Nanobody designs against an Embleya DUF402 domain-containing protein

The target was a DUF402 domain-containing protein from Embleya, or possibly one domain of it.

Target sequence: MPSIRLNNDTAAMLAIWVEPWGTDHWMRPHEKFTLLTGDGPEPDPDDVPFDVVFHDEGVSVWVNGAYEATVHDESGAEVSCGHQRPLDVMRAWTESAEAAAVADRPYLTPEIREMARRHAEDMRRALTEAEAAAATGAEPVAEVETESTIPNGVDATAGH

Starting nanobody (VHH), numbered sequentially along the chain: QVQLQQSGGGLVQAGGSLRLSCAASGRTSSAYFFGWFRQAPGKEREFVGGIIWLLGFTTYADSVRGRFTISRDDAKATVYLQMNSLKPEDTAVYYCATVRLRRGNLFDLDPDIWGQGTQVTVSS

Predicted starting complex, target first:
């Protein structure tokens, strides 16, 4: 099964986006992550296992031909979505989620609006916990909960 | 990267059925939204229904709820709109649309990739 090593040999925090699932994983300077792929459809011979896109907001790794992918640190431990997400990013995304939940958009049917409202509340709670942890130096706990509404990559069919 | 190719459509009598297809020719995100929209002559484009792929969650505008059904075929990277009990007021050009990139906020779903459109005409 294909894998890719990611090395942040810069002096800055680097955002890694794993697509098509849209998960974010943040690398401190000099960290090394490994992205592992799971099972997938029959390989397309005209395709590559990964497309890597460098952009102003970080690096996106598109996983081709797999139904799931996991990210691991140097110890081999899995790192979840939101790992090491900076506090200012958490704040900005929370504000965006709160705004989206009340936006006047036709595709925000009552069902979608309730889900968006709950998501925004979860993000605000995670941000509040992260702000409290930063003030005391405690371990961040709440970032993991912002991904609880996104299933593990088992349902990811973008590998088609 | 992602291109959407639509098919289906055409002329049908009121009370009839049609199925529209929207096939992605590139990779589509399973965390992202696929939407169906329509535009009748002289009217603004309106939302018909959509699916949040990762959740398998579908939603519909009130005007089509109970008559239209959205489904997907993961092997073909295709989204379908099954339209039943069609009425003359369903006459429009139908568009599928999706979001190419979404970061952080799962529900800020502003489509930025659009299919070419397909005409649906429902005669009385």
């Amino acid at each position: 099964m294909p894998s890719i090593r990611l090395n942040n040999d810069t002096a800055a925090m680097l955002a890694i986006w794993v697509e098509p699932w849209g998960t974010d994983h943040w690398m401190r300077p000099h960290e090394k992550f490994t992205l592992l792929t799971g099972d997938g459809p029959e390989p397309d011979p005209d395709d590559v296992p990964f497309d890597v896109v460098f952009h102003d907001e970080g690096v996106s790794v598109w996983v081709n031909g797999a139904y799931e992918a996991t990210v691991h640190d140097e110890s081999g431990a899995e790192v979840s979505c939101g790992h090491q997400r900076p506090l200012d990013v958490m704040r900005a995304w929370t504000e965006s989620a709160e705004a989206a939940a009340v936006a006047d958009r036709p595709y925000l049917t009552p069902e979608i609006r309730e889900m968006a409202r709950r998501h925004a509340e979860d993000m605000r709670r995670a941000l509040t916990e992260a702000e409290a942890a930063a003030a005391t130096g405690a371990e961040p706990v709440a970032e993991v909960e912002t991904e609880s509404t996104i299933p593990n990559g088992v349902d990811a069919t973008a590998g088609h | 990267q992602v291109q959407l190719q639509q098919s289906g459509g055409g002329l049908v009598q009121a009370g009839g059925s049609l199925r529209l297809s929207c096939a992605a020719s590139g990779r589509t995100s399973s965390a992202y939204f696929f939407g169906w929209f329509r535009q009748a002559p002289g009217k603004e484009r309106e939302f018909v229904g959509g699916i949040i792929w990762l959740l398998g969650f579908t939603t519909y505008a009130d005007s089509v709820r109970g008559r239209f059904t959205i489904s997907r075929d993961d092997a073909k990277a295709t989204v379908y709109l099954q339209m039943n009990s069609l009425k003359p007021e369903d006459t429009a050009v139908y568009y599928c649309a999706t979001v190419r990139l979404r970061r952080g906020n799962l529900f800020d779903l502003d489509p930025d990739i659009w299919g070419q459109g397909t005409q649906v005409t429902v005669s009385s």

Nothing was measured in the lab, and all structures and effects on binding were model predictions.

The first design put L54F/P111R into the starting nanobody, and predicted binding was reduced. In the parent, L54 of CDR2 lay against target I150, while P111 of CDR3 grazed target Y107. The swaps added bulk at one site and a positive charge at the other, but the variant could not be placed reliably, so its contacts were unknown. The starting nanobody remained the parent.

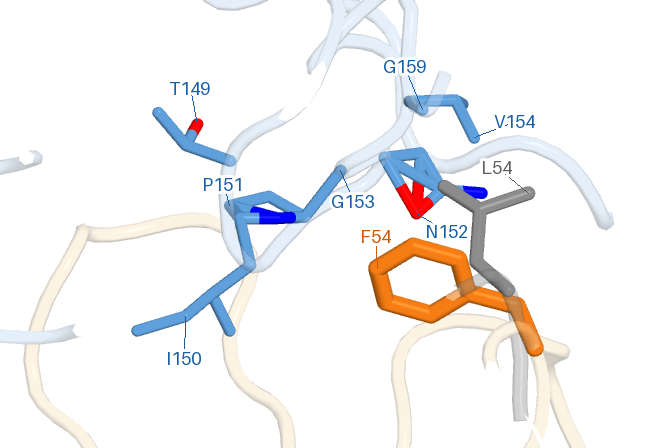
The L54F swap with target I150, P151 and N152, showing the old side chain in gray, the new one in orange and target residues in blue. Here and below, any dashes link polar atoms that lie close in one sampled model; the discussion ignores those that don't recur across predictions.

With L54V/F57W/F107L, computed binding went down. All three original residues made hydrophobic contacts with the target: L54 with I150, F57 with E111, I112 and M115, and F107 with M115, A116 and H119. Resizing them together may have spoiled the fit, though no dependable complex emerged to show how. The parent was kept.

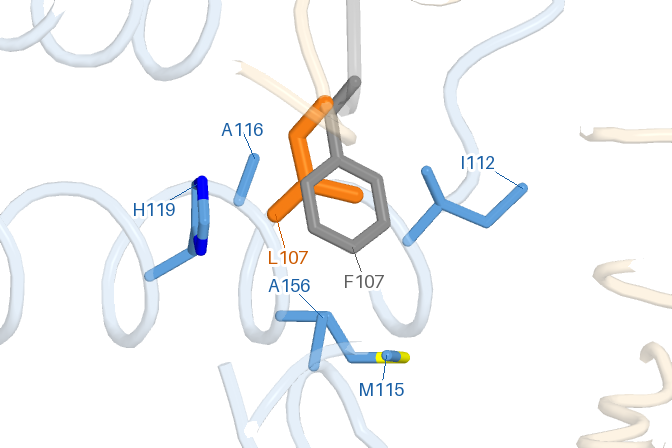
The F107L swap with target I112, M115, A116 and H119.

L55S/N105I reduced predicted binding and was discarded. Binder L55 had only brushed target M115, and N105 in CDR3 had rested on target A97. Serine shed nonpolar surface and isoleucine removed an amide able to hydrogen bond, but with the variant's position uncertain, neither could be blamed.

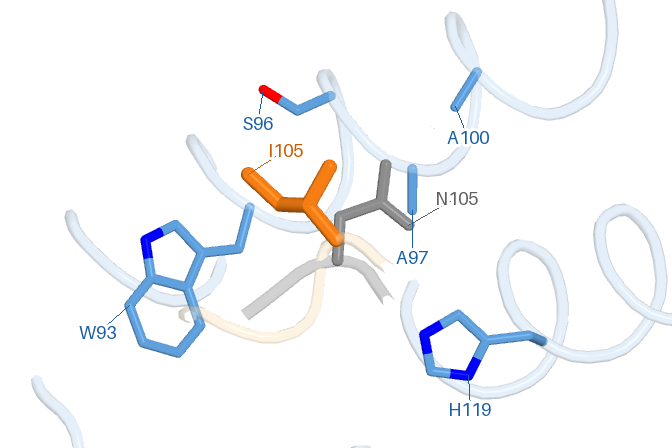
The N105I swap with target W93, S96 and A97.

Computed binding fell with R27M/F107M, leaving the parent in place. R27 in CDR1 had lain against target W62, and binder F107 against the target helix bearing M115 and H119. Methionine lacks both arginine's charge and phenylalanine's flat ring, which may have mattered, although the new contacts could not be established.

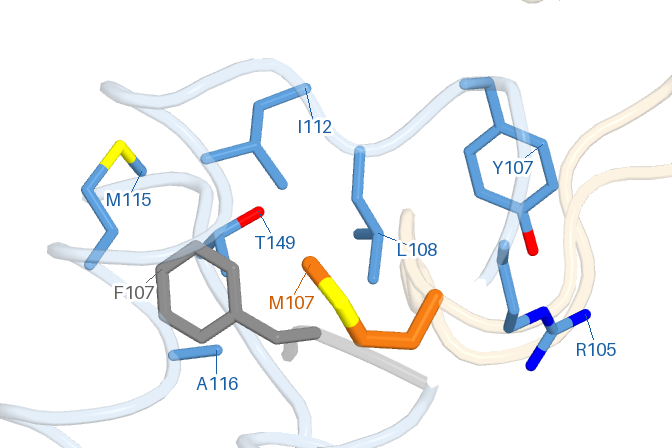
The F107M swap with target L108, I112, M115 and A116.

The next design carried F57R/G104V, and predicted binding was reduced. Binder position 57 traded a ring that covered target I112 and M115 for a charged chain, plausibly a poor match for those nonpolar residues. Binder G104 had skimmed target W93, H119 and M123. The model found no convincing arrangement for the variant, and neither swap was kept.

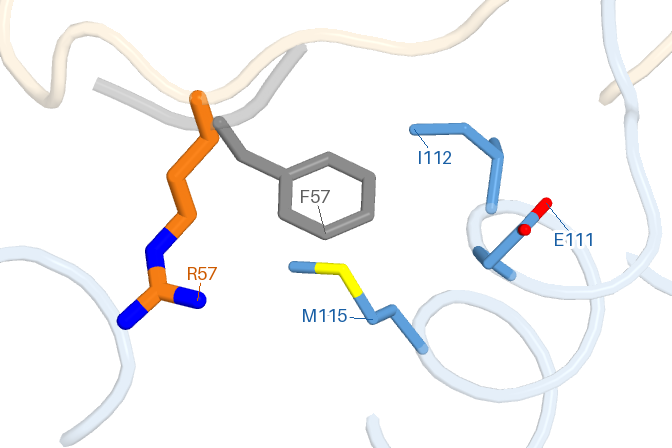
The F57R swap, laid onto the parent's pose, with target E111, I112 and M115.

T59I/G104F/N105Y lowered computed binding and was dropped. In the parent, T59 of CDR2 hydrogen bonded to target T109 and sat against target I112. Isoleucine has no hydroxyl for such a bond, and the other swaps put two large rings side by side in CDR3. Without a trustworthy placement, these possible costs could not be separated.

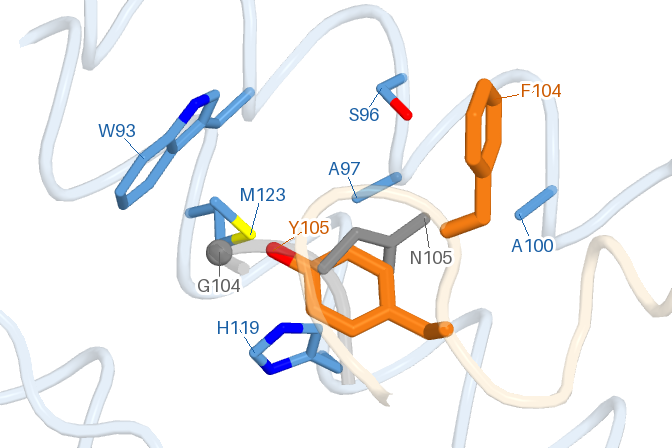
The N105Y/G104F swaps, overlaid on the parent's pose, with target W93, S96, A97 and H119.

For T59L/G104M, predicted binding went down, so the parent stood. Leucine also removed the hydroxyl facing target T109, while methionine added a long side chain where glycine had lightly met target W93. Losing the hydrogen bond was one plausible cause, but the modelled complex was too uncertain to confirm it.

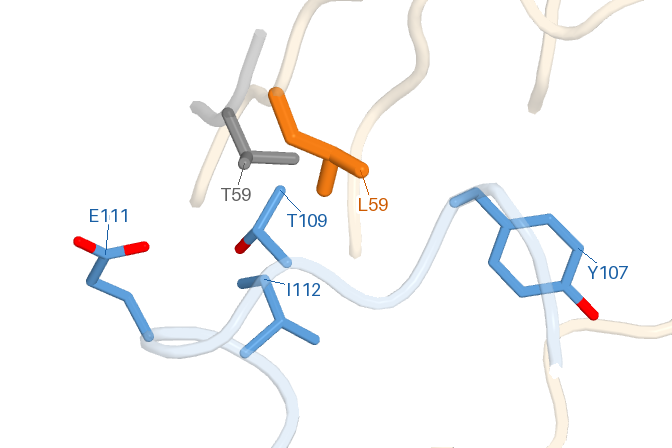
The T59L swap with target T109, E111 and I112.

The neighboring CDR3 swaps L106I/F107S reduced predicted binding and were set aside. Binder L106 had made only glancing contact with target H119 and I150, whereas F107 had covered target M115, A116 and H119. A small polar serine would be unlikely to replace that cover, though where the variant sat was unresolved.

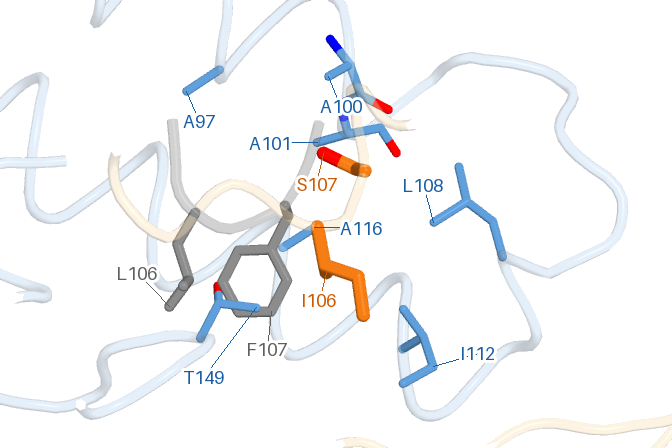
The F107S/L106I swaps with target A100, L108, I112 and A116.

Pairing G104M/F107L sent computed binding down. It added bulk near target W93 and took away the ring that lay on target M115 and H119. Leucine kept binder position 107 hydrophobic, so shape may have counted too, but there were two swaps and no reliable structure to judge by. The parent was retained.

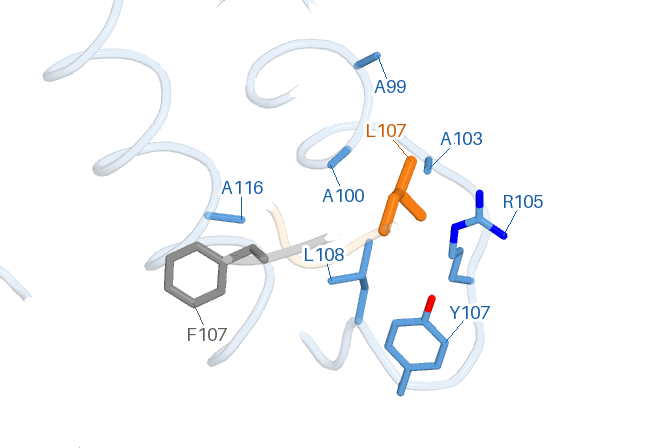
The F107L swap, superposed on the parent's pose, with target A100, Y107, L108 and A116.

Predicted binding was reduced by R27N/I52V/L54N, which was not carried forward. Each swap shortened or reshaped a contacting side chain: binder R27 had met target W62, I52 target I112, and L54 target I150. Thinner packing was a reasonable guess, but the model did not settle on a binding mode.

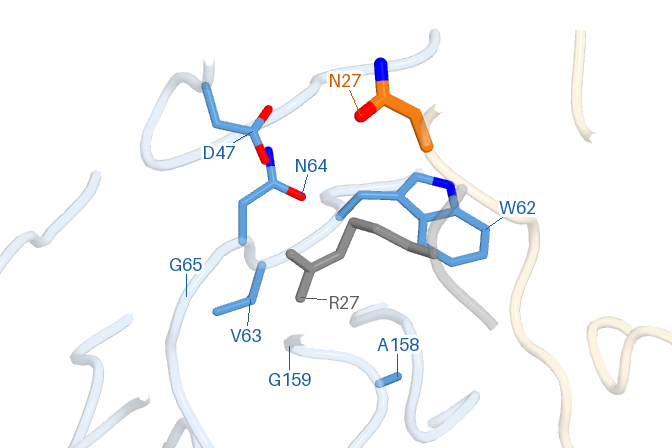
The R27N swap, laid onto the parent's pose, with target D47, W62 and N64.

With T59V/F107V, computed binding dropped. Valine matched threonine's shape but could not form its hydrogen bond to target T109, and at binder position 107 it offered the target helix much less surface than phenylalanine. The variant's own contacts could not be read with confidence, and the starting nanobody was still the parent.

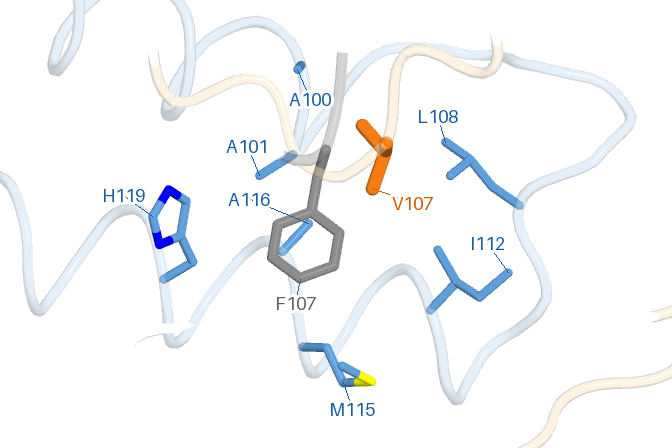
The F107V swap with target I112, M115, A116 and H119.

The design with G104F/L106P improved predicted binding and became the parent. Two marginal CDR3 contacts grew firmer, with F104 settling against target W93 and binder P106 against target H119. The nanobody also shifted, bringing its F107 onto target I150. Aromatic packing and a loop stiffened by proline could each have helped. G104F had already appeared in an unsuccessful design alongside T59I/N105Y, so the ring did not guarantee a gain.

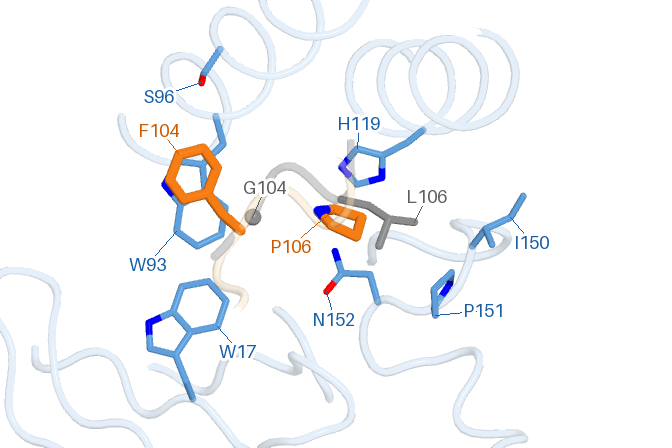
The G104F/L106P swaps with target W17, W93, S96 and H119.

On that parent, I52F/L55E raised computed binding. Binder I52 had scarcely reached target I112, but the larger F52 spanned target I112 and I150. Binder E55 kept leucine's contact with target P151, added target I150 and formed a backbone-to-backbone hydrogen bond with target G153. None of this showed a role for its charge. As the nanobody moved, F57 left target I112 for I150 and P151, and binder R102 met target G22. Fuller coverage around target I150 probably contributed, and both swaps were carried forward.

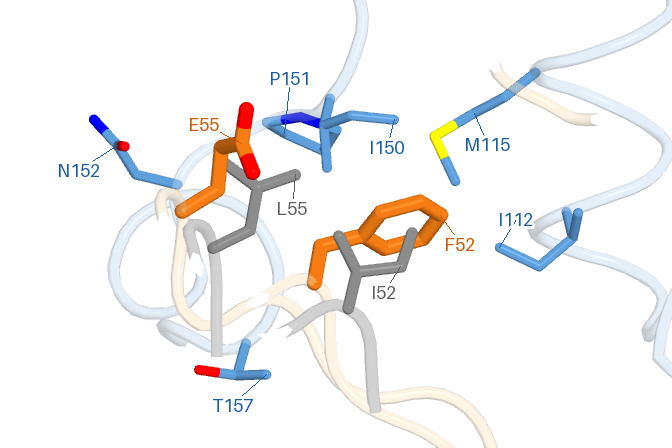
The L55E/I52F swaps with target I112, M115, I150 and P151.

T59V/D108E reduced predicted binding, and the parent stayed as it was. Binder T59 had been hydrogen bonding to target T109 and E111, while V59 kept only the contact with target I112. Binder E108, like the aspartate before it, hardly engaged the target. In the shifted complex, binder N105 gained a hydrogen bond to target S96, but E55 lost its bond to target G153, F57 lost target E111 and L101 lost target W62. The missing hydroxyl was the likelier cause, in line with the other swaps at position 59, though it was never tested alone.

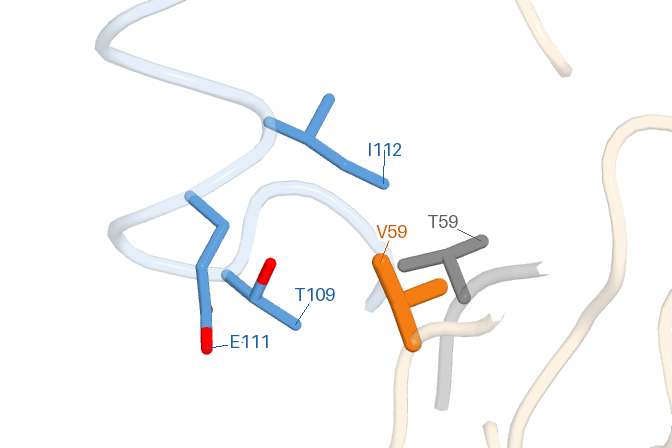
The T59V swap with target T109, E111 and I112.

With S30R/F104G/D110E, computed binding went up, and the design became the parent. Where binder S30 had just grazed target W62, R30 lay against it and formed a salt bridge with target D51. Binder E110 stayed against target Y107 but exchanged aspartate's hydrogen bond to it for a salt bridge with target R105. Restoring glycine at binder position 104 gave up packing on target W17, W93 and S96. The nanobody shifted, however, and its R103 came against target W17 and formed salt bridges with target E19 and E57, perhaps using space the ring had vacated. Binder L101 and R102 lost target W62 and G22, respectively. The new charge pairs plausibly outweighed the lost packing, but no single swap could be credited.

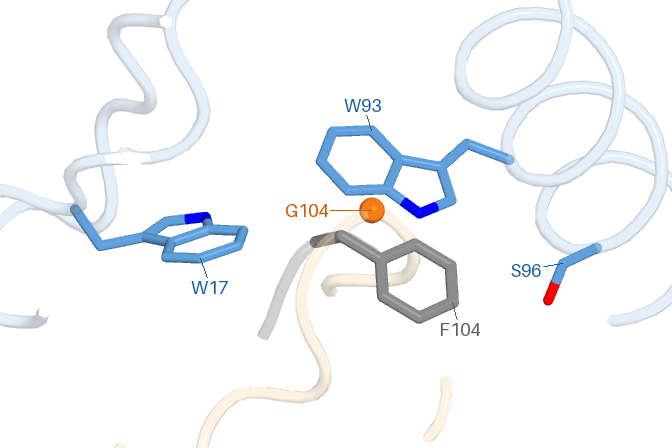
The F104G swap with target W17, W93 and S96.

That design was the best overall, differing from the start by S30R/I52F/L55E/L106P/D110E. Its predicted binding was greatly improved over the starting nanobody, and its interface was modelled with confidence.

Final sequence: QVQLQQSGGGLVQAGGSLRLSCAASGRTSRAYFFGWFRQAPGKEREFVGGIFWLEGFTTYADSVRGRFTISRDDAKATVYLQMNSLKPEDTAVYYCATVRLRRGNPFDLEPDIWGQGTQVTVSS

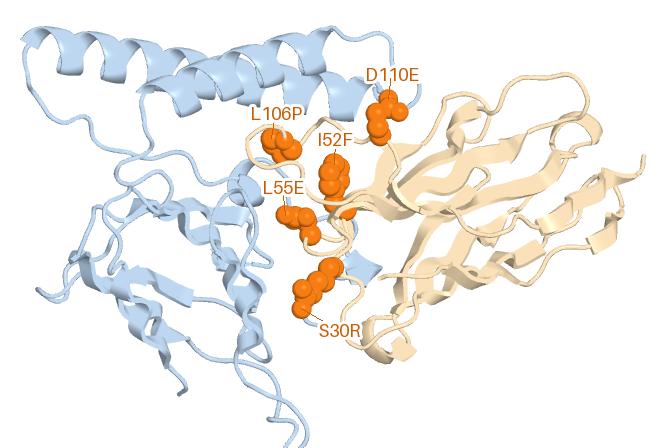
The whole final complex, with the target in pale blue, the binder in pale orange and side chains that differ from the start as orange spheres.

The predictions favored a binder with aromatic rings at F52, F57 and F107, covering the largely nonpolar target surface formed by I112, M115, A116, I150 and P151. Beside them, they favored a small hydroxyl side chain at binder position 59 to bond with target T109 and E111, and proline at 106 against target H119. Backbone hydrogen bonds tied binder E55 to target G153 and binder L109 to target Y107. Long charged side chains suited the surrounding sites: binder R27, R30, R65 and R103 paired with target D47, D51, E111 and both E19 and E57, respectively, and binder E110 paired with target R105. Binder position 104 did not need a large side chain.

The predictions disfavored designs that made binder T59 purely hydrophobic, replaced the phenylalanines at 57 or 107, or exchanged R27, L54 or N105. In the best design, L54 lay on target P20 and W21, and N105 hydrogen bonded to target S96. Every swap was made alongside others, so these preferences were inferred from combinations, with the most repeated support for keeping T59 and F107.